# Mutating a nanobody against a DUF3297 family protein

The target is a DUF3297 family protein from Sphingomonadaceae.

Target sequence: MADKKPLPDRLSLDPRSPHFDNEVLQHGVGIRFNGKEKINVEEYCISEGWIRMAVGKSRDRHGNPMTIKMNGAVEPFYEGDEKGPGEDAEA

Starting nanobody, numbered sequentially along the chain: QVQLQESGGGLVQAGGSLRLSCAASGNISSSNVMGWYRQAPGKEREFVAGIFRDRTRDADSVKGRFTISRDNAKNTVYLQMNSLKPEDTAVYYCAAFGFSRRYNYWGQGTQVTVSS

Here is the predicted structure of the unmutated complex.
């Protein structure tokens, strides 16, 4: 599907964030950080060059995972969008 | 592979209450946002409420009436719907989104009908 909007410079999973974008997130977004795919990411920013991710066993005062901002090269990408060569309908 | 299943829908009179449940059939990461969406006949699907860890947001159309919550031990998200109005009549869907290799997960929906 080539009609998805370009991935934004900054995107957050926090529904209270101004960078929360449900339309983008519903398409499935993966993150490469310094060339490696990362999980447990909750926010990224391409222009500032960081991701925020959950770390270890540490918890904040509310019992949530502690997070850290990691600086580096950020490349978001749409997942689950690819079709194999033989899945198109034959004309 | 996560499957989401809604329950708790039904017919209720205006002013009444319902609680919707969304049970996940796999582990939902703390790095996923979960939410409720609804679609009335002839309308676009709209966001109702979202939850990420301990942070929540309700859509303006339901603010003060609906509350999203989560029980991580049961892997279940809830939507408490109070002061229901006929305009809340819709199919309600649960969904989960994340950044890793997680794909969009949608439930099949549960009908909520609010009569005058």
């Amino acid at each position: 599907m080539a009609d998805k909007k370009p991935l934004p410079d900054r995107l957050s999973l926090d529904p209270r964030s101004p960078h929360f974008d449900n339309e983008v997130l519903q398409h499935g977004v993966g993150i490469r950080f310094n060339g490696k795919e990362k999980i447990n990411v909750e926010e990224y920013c391409i222009s500032e060059g960081w991701i925020r991710m959950a770390v270890g066993k540490s918890r904040d005062r509310h019992g949530n995972p502690m997070t850290i901002k990691m600086n580096g090269a950020v490349e978001p990408f749409y997942e689950g969008d690819e079709k194999g060569p033989g899945e198109d309908a034959e004309a | 592979q996560v499957q989401l299943q809604e329950s708790g829908g039904g017919l209720v009179q205006a002013g009444g209450s319902l609680r919707l449940s969304c049970a996940a059939s796999g582990n939902i990461s703390s790095s996923n946002v979960m939410g409720w969406y609804r679609q009335a006949p002839g309308k676009e699907r709209e966001f109702v409420a979202g939850i990420f860890r301990d942070r929540t947001r309700d859509a303006d159309s339901v603010k003060g009436r609906f509350t999203i919550s989560r029980d991580n031990a049961k892997n279940t998200v809830y939507l408490q719907m109070n002061s229901l109005k006929p305009e809340d009549t819709a199919v309600y869907y649960c969904a989960a989104f994340g950044f890793s290799r997680r794909y969009n997960y949608w439930g099949q929906g549960t009908q909520v009908t609010v009569s005058s």

Every structure and binding outcome here is computed; none comes from experiment.

## Gly98→Leu, Arg101→Lys and Arg102→His

In the binder's CDR3, Gly98 grazes the target's Leu13 and Val29. Arg101 lies against the target's Glu79 and hydrogen-bonds to it through its own backbone, while Arg102 brushes that glutamate.

If you make these mutations, predicted binding goes down. Leu98 adds no real contact, Lys101 loses the hydrogen bond, and Ser31 lets go of the target's Asn40. The thinner interface may explain the drop, and the starting design stays.

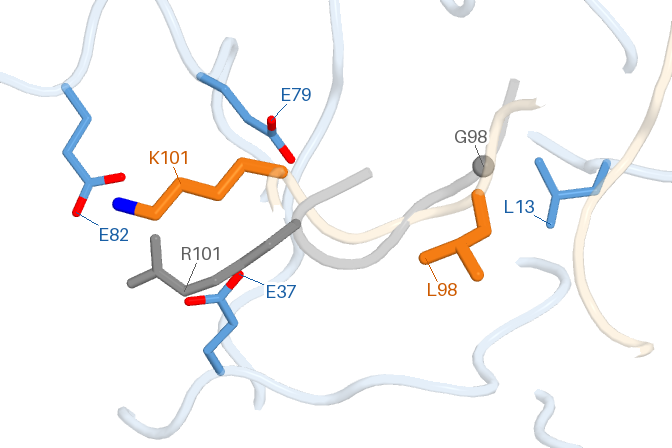
Arg101→Lys and Gly98→Leu, with old side chains gray, new ones orange, and target residues Leu13, Glu37, Glu79 and Glu82 blue. Only one of the repeated predictions is pictured each time, with dashes for its possible hydrogen bonds; some don't hold up in repeat predictions, and the text doesn't count them.

## Ser31→Arg, Arg55→Ser and Phe99→Leu

Ser31 in CDR1 hydrogen-bonds to the target's Asn40 backbone, and Arg55 in CDR2 forms a salt bridge with its Asp14. Phe99 sits in a largely hydrophobic target pocket formed by Leu11, Leu13, Leu25, Val29, Ile31, Val41, Glu42 and Tyr44.

This mutant is predicted to bind more avidly, and it becomes the running best. Arg31 and Ser55 hydrogen-bond to Asn40 and Asp14 respectively, and Leu99 reaches the whole pocket except Tyr44. Leucine may fit more comfortably, though this variant cannot apportion the credit.

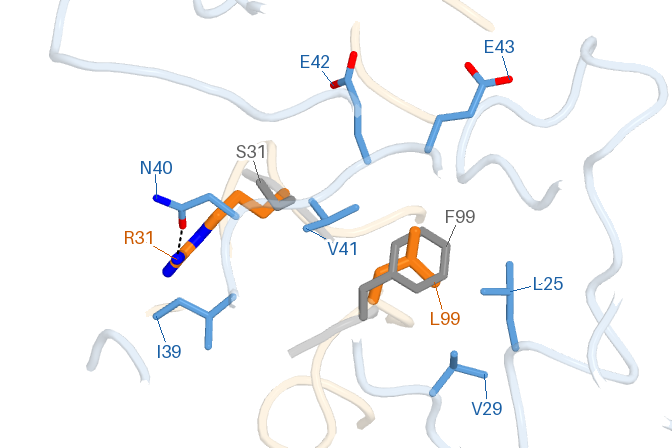
Phe99→Leu and Ser31→Arg, with target residues including Leu25, Val29, Asn40 and Val41.

## Arg31→Ser, Gly98→Ser and Ser100→Thr

Binder Arg31 hydrogen-bonds to the target's Asn40, and Gly98 skims the pocket's edge. Ser100 pairs backbone to backbone with the target's Val29 and leans on its Ile39.

Modelled engagement intensifies, and all three mutations are carried forward. Ser31 regains the Asn40 backbone, binder Ser29 also bonds to Asn40, and Ser98 stays peripheral. Thr100 keeps the pairing, and its β-branched side chain may steady an extended backbone, though its contribution is not isolated.

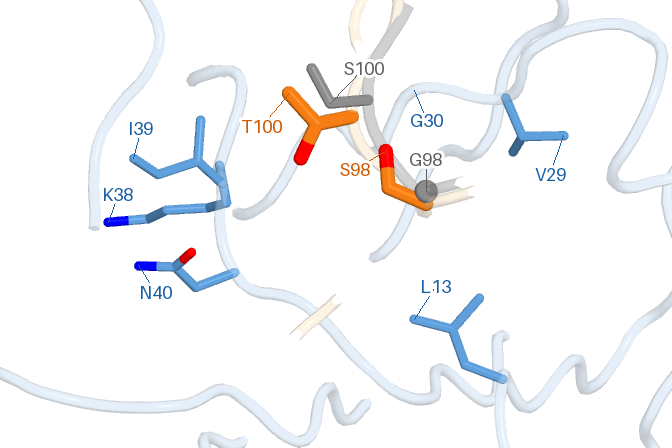
Ser100→Thr and Gly98→Ser, with target residues including Leu13, Val29 and Ile39.

## Ser31→Arg, Arg53→Asn and Phe97→Val

Binder Ser31 holds the target's Asn40, Arg53 forms a salt bridge with its Glu42, and Phe97 covers its helical Leu25 and Gln26.

With these mutations, computed binding goes down, so the running best stands. Asn53 gives up the salt bridge, Arg31 takes it over, and Val97 falls short of Gln26. The relocated charge apparently does not offset the losses.

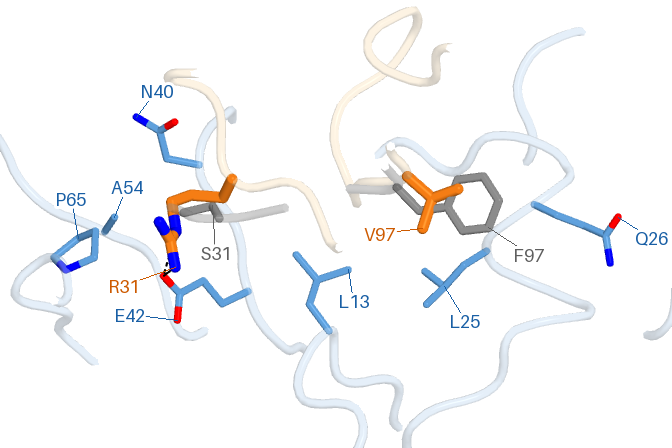
Ser31→Arg and Phe97→Val, with target residues including Leu25, Gln26, Asn40 and Glu42.

## Leu99→Phe

The binder's Leu99 occupies the target's hydrophobic pocket.

The mutant is expected to bind less avidly than the running best, and is dropped. Phenylalanine reaches the target's Tyr44 again, but binder Ser29 loses its bond to Asn40 and Arg101 its salt bridge to the target's Glu82. This isolates a preference for leucine, perhaps because the rigid ring shifts the binder's seating.

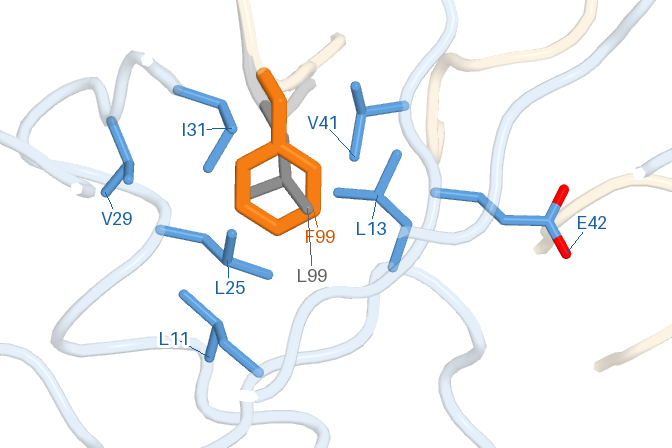
Leu99→Phe, with target residues including Leu11, Leu13, Ile31 and Val41.

## Ser31→Thr, Arg57→Leu and Phe97→Ala

Binder Ser31 and Arg57 hydrogen-bond to the target's backbone at Asn40 and Pro15 respectively, while Phe97 rests on its Leu25 and Gln26.

Predicted engagement fades sharply, and the variant is discarded. Both hydrogen bonds vanish, Ala97 misses Gln26, and binder Leu99 slips off Leu25. Leu57 picks up the target's Phe20, but that hydrophobic contact seems poor compensation.

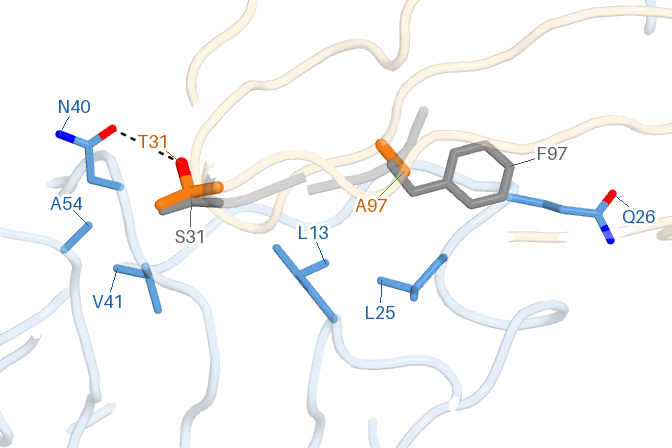
Ser31→Thr and Phe97→Ala, with target residues including Leu25, Gln26 and Asn40.

## Leu99→Tyr

Binder Leu99 nestles among the target's aliphatic pocket residues.

If you put tyrosine here, predicted binding falls steeply, so leucine stays. Tyr99 hydrogen-bonds to the target's Leu11 backbone, but binder Phe97 leaves Leu25 and Arg101 loses the target's Phe77 and Glu82. As with phenylalanine, the ring probably disturbs its neighbours, and burying a hydroxyl may cost more than its bond returns.

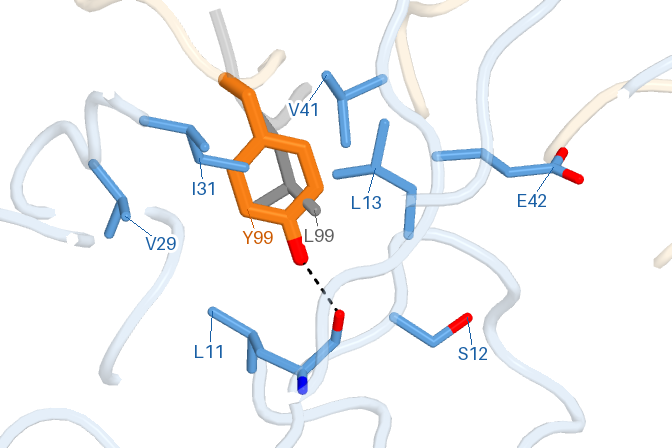
Leu99→Tyr, with target residues including Leu11, Leu13, Val29 and Ile31.

## Ser29→Asn, Arg53→Asn and Leu99→Val

Binder Ser29 bonds to the target's Asn40, Arg53 pairs with its Glu42, and Leu99 fills the pocket.

This mutant is predicted to bind far less avidly, and is set aside. It has no reliable modelled placement, so its contacts cannot be read. Removing a charge while shortening the pocket residue could plausibly undermine docking.

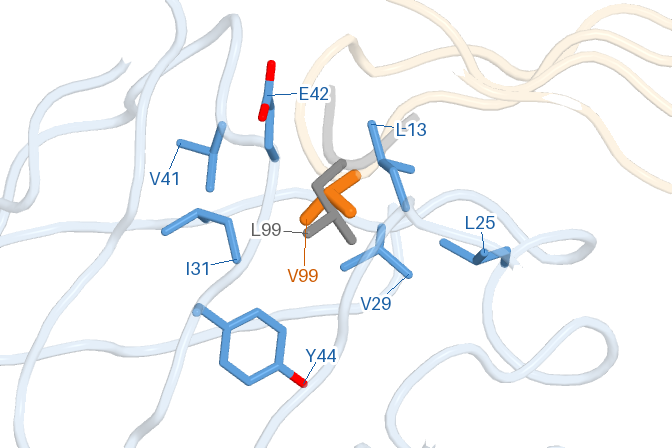
Leu99→Val, with target residues including Leu13, Leu25, Val29 and Val41.

## Ser30→Arg, Phe52→Trp and Ser55→Phe

Binder Ser30 brushes the target's Arg59 and Pro65. Phe52 lies across its Leu13, Asp14, Pro15 and Glu42, and Ser55 bonds to Asp14.

Computed engagement fades markedly, leaving the running best in place. Arg30 bonds to the target's Gly56 backbone but brings positive charge near Arg59. Trp52 finds no new partners, Phe55 loses the Asp14 bond, and binder Thr56 loses its backbone bond to the target's Arg16. Repulsion and crowding may both contribute.

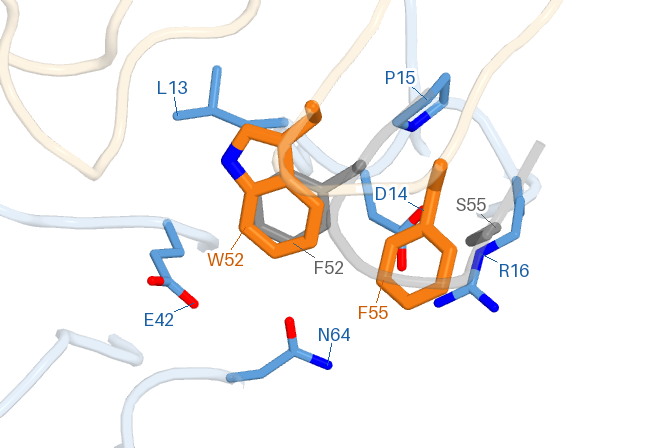
Phe52→Trp and Ser55→Phe, with target residues including Leu13, Asp14, Pro15 and Arg16.

## Ser31→His

The binder's Ser31 sits against the target's Asn40 and bonds to its backbone.

With histidine here, predicted binding stays about the same, and serine is retained. His31 still bonds to Asn40 and reaches the target's Ala54, while binder Ser29 loses its Asn40 bond. The site seems to have room for a larger polar residue, with gains and losses cancelling.

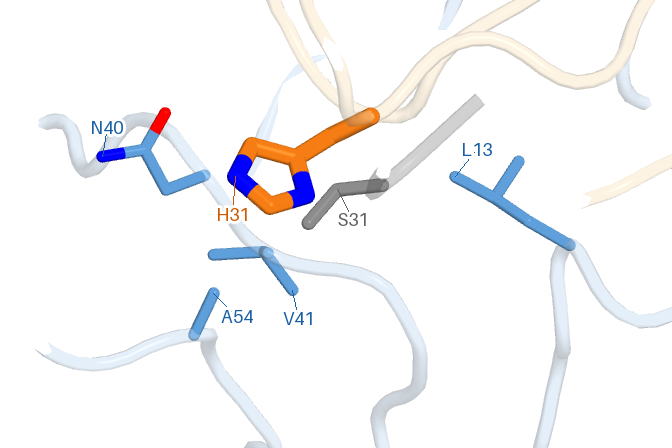
Ser31→His, with target residues Leu13, Asn40, Val41 and Ala54.

## Asp54→Arg, Ser55→Glu and Arg57→His

In CDR2, Asp54 grazes the target's Asn64, Ser55 bonds to its Asp14, and Arg57 bonds to its Pro15 backbone.

The mutant is expected to bind much less avidly, and is not kept. Arg54 touches the target's His62, and His57 loses the backbone bond. Glu55 forms a salt bridge with the target's Arg16 but sits beside Asp14, likely trading a hydrogen bond for repulsion.

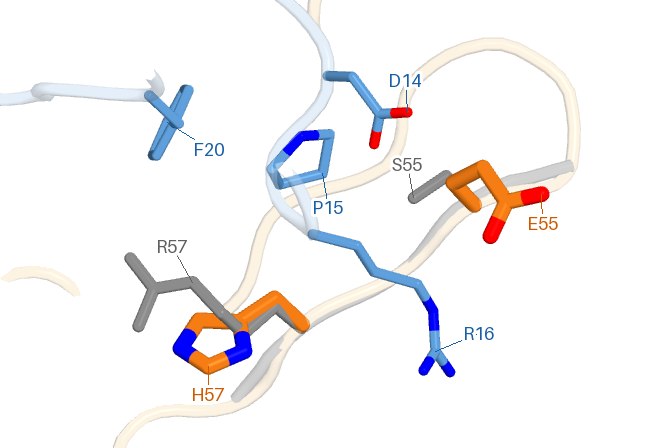
Ser55→Glu and Arg57→His, with target residues Asp14, Pro15, Arg16 and Phe20.

## Ile51→Leu, Arg53→Lys and Ser98→Thr

Binder Ile51 only skims the target's Pro15, and Ser98 the pocket's edge. Arg53 pairs with the target's Glu42 and rests on its Pro65.

Modelled engagement fades, so the running best holds. Lys53 keeps the salt bridge but shifts to the target's Asn64, and binder Arg101 loses the target's Glu82. Leu51 and Thr98 remain marginal, and these modest changes do not clearly explain the drop.

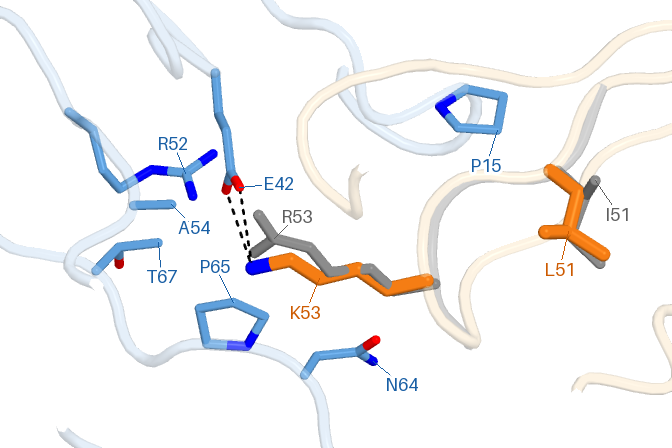
Arg53→Lys and Ile51→Leu, with target residues including Pro15, Glu42, Asn64 and Pro65.

## Phe52→Gly, Asp54→Asn and Ser55→Asp

Binder Phe52 covers the target's Leu13–Pro15 loop, Asp54 lightly touches its Asn64, and Ser55 bonds to its Asp14.

If you make these mutations, predicted binding plunges, and the variant is abandoned. No dependable arrangement of the complex emerges. Removing the ring and placing an acid near Asp14 are both plausible causes.

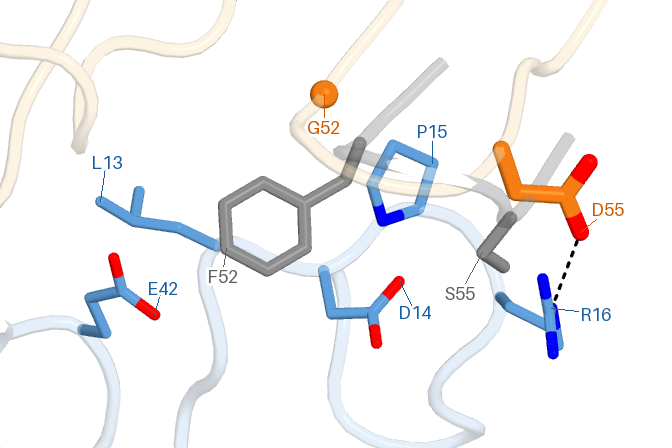
Ser55→Asp and Phe52→Gly, with target residues including Leu13, Asp14 and Pro15.

## Arg102→Gly

The binder's Arg102 makes only glancing contact with the target's Glu79.

This mutant is predicted to bind more avidly, and it becomes the running best. Gly102 hydrogen-bonds to Glu79 through its backbone, although binder Arg101 now lies near the target's like-charged Arg32. Glycine's flexibility probably lets the main chain make a bond that the arginine did not.

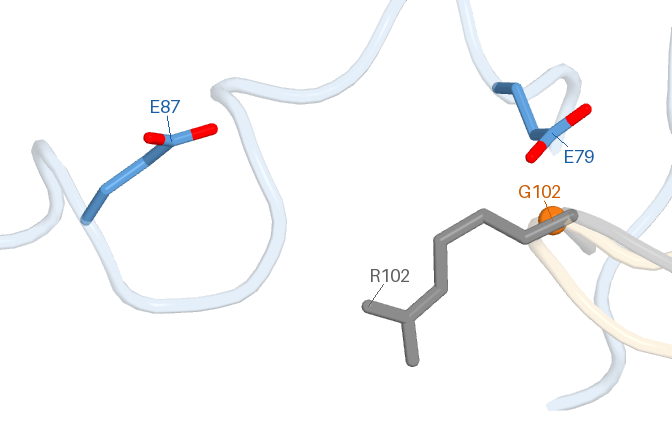
Arg102→Gly, with target residues Glu79 and Glu87.

## Phe52→Leu, Arg53→Lys and Arg101→Phe

Binder Phe52 spans the target's Leu13–Pro15 loop and Glu42, and Arg53 pairs with Glu42. Arg101 lies on the target's Phe77 and Glu79, near its Arg32, and forms a salt bridge with its Glu37.

Computed engagement fades, and none of these is adopted. Leu52 loses Pro15 and Glu42, while Lys53 keeps its salt bridge. Phe101 escapes the repulsion from Arg32 but forfeits Glu37, possibly a poor trade on this mostly acidic patch.

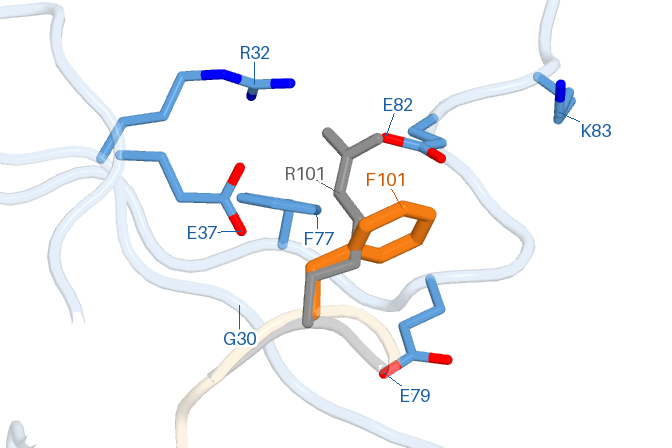
Arg101→Phe, with target residues including Arg32, Glu37, Phe77 and Glu79.

## Val33→Lys

Val33 in CDR1 nestles against the target's Leu13 and Phe20.

With lysine here, predicted binding goes down, so valine stays. Lys33 keeps both contacts, and it and binder Tyr37 gain hydrogen bonds to the target's Asn22. The contacts alone do not explain the loss; desolvating a charge beside hydrophobic residues might.

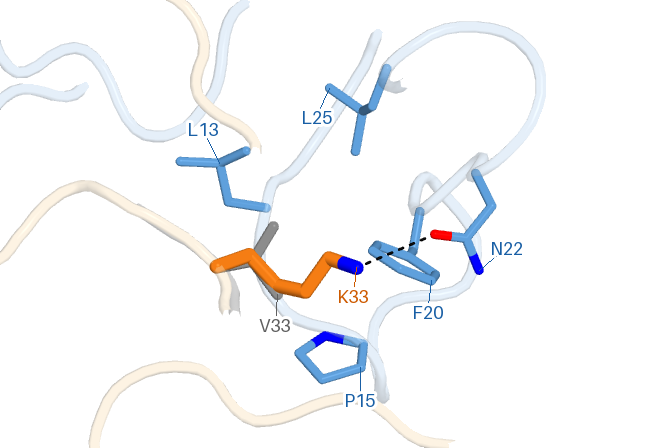
Val33→Lys, with target residues including Leu13, Phe20 and Asn22.

## The final design and what the target wants

The best design carries Arg55→Ser, Gly98→Ser, Phe99→Leu, Ser100→Thr and Arg102→Gly. It is predicted to bind far better than the starting nanobody, with a confidently modelled interface.

Final sequence: QVQLQESGGGLVQAGGSLRLSCAASGNISSSNVMGWYRQAPGKEREFVAGIFRDSTRDADSVKGRFTISRDNAKNTVYLQMNSLKPEDTAVYYCAAFSLTRGYNYWGQGTQVTVSS

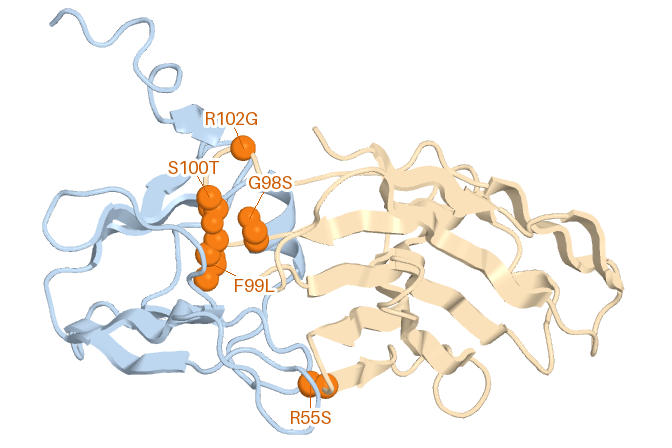
The whole final complex, with the target pale blue, the binder pale orange, and side chains that differ from the start as orange spheres.

The predictions favor leucine at binder position 99 in the hydrophobic pocket, a small hydrophobic residue at 33 against the target's Leu13 and Phe20, and glycine at 102, whose backbone reaches its Glu79. Position 31 accepts serine or histidine beside the target's Asn40.

Evidence from combined mutations is less certain. It favors keeping Phe52 over the target's Leu13–Pro15 loop, Phe97 on its Leu25 and Gln26, and Thr100 paired with its Val29 backbone. It also supports a hydrogen-bond donor at 55 for the target's Asp14, and arginines at 53, 57 and 101 for its Glu42, Pro15 backbone and Glu37 respectively.

The predictions argue against aromatic rings at 99 and lysine at 33, and more tentatively against acids at 55 or positive charge near the target's Arg59. An extra hydrogen bond is no guarantee of better predicted binding when it comes with extra bulk or a poorly placed charge.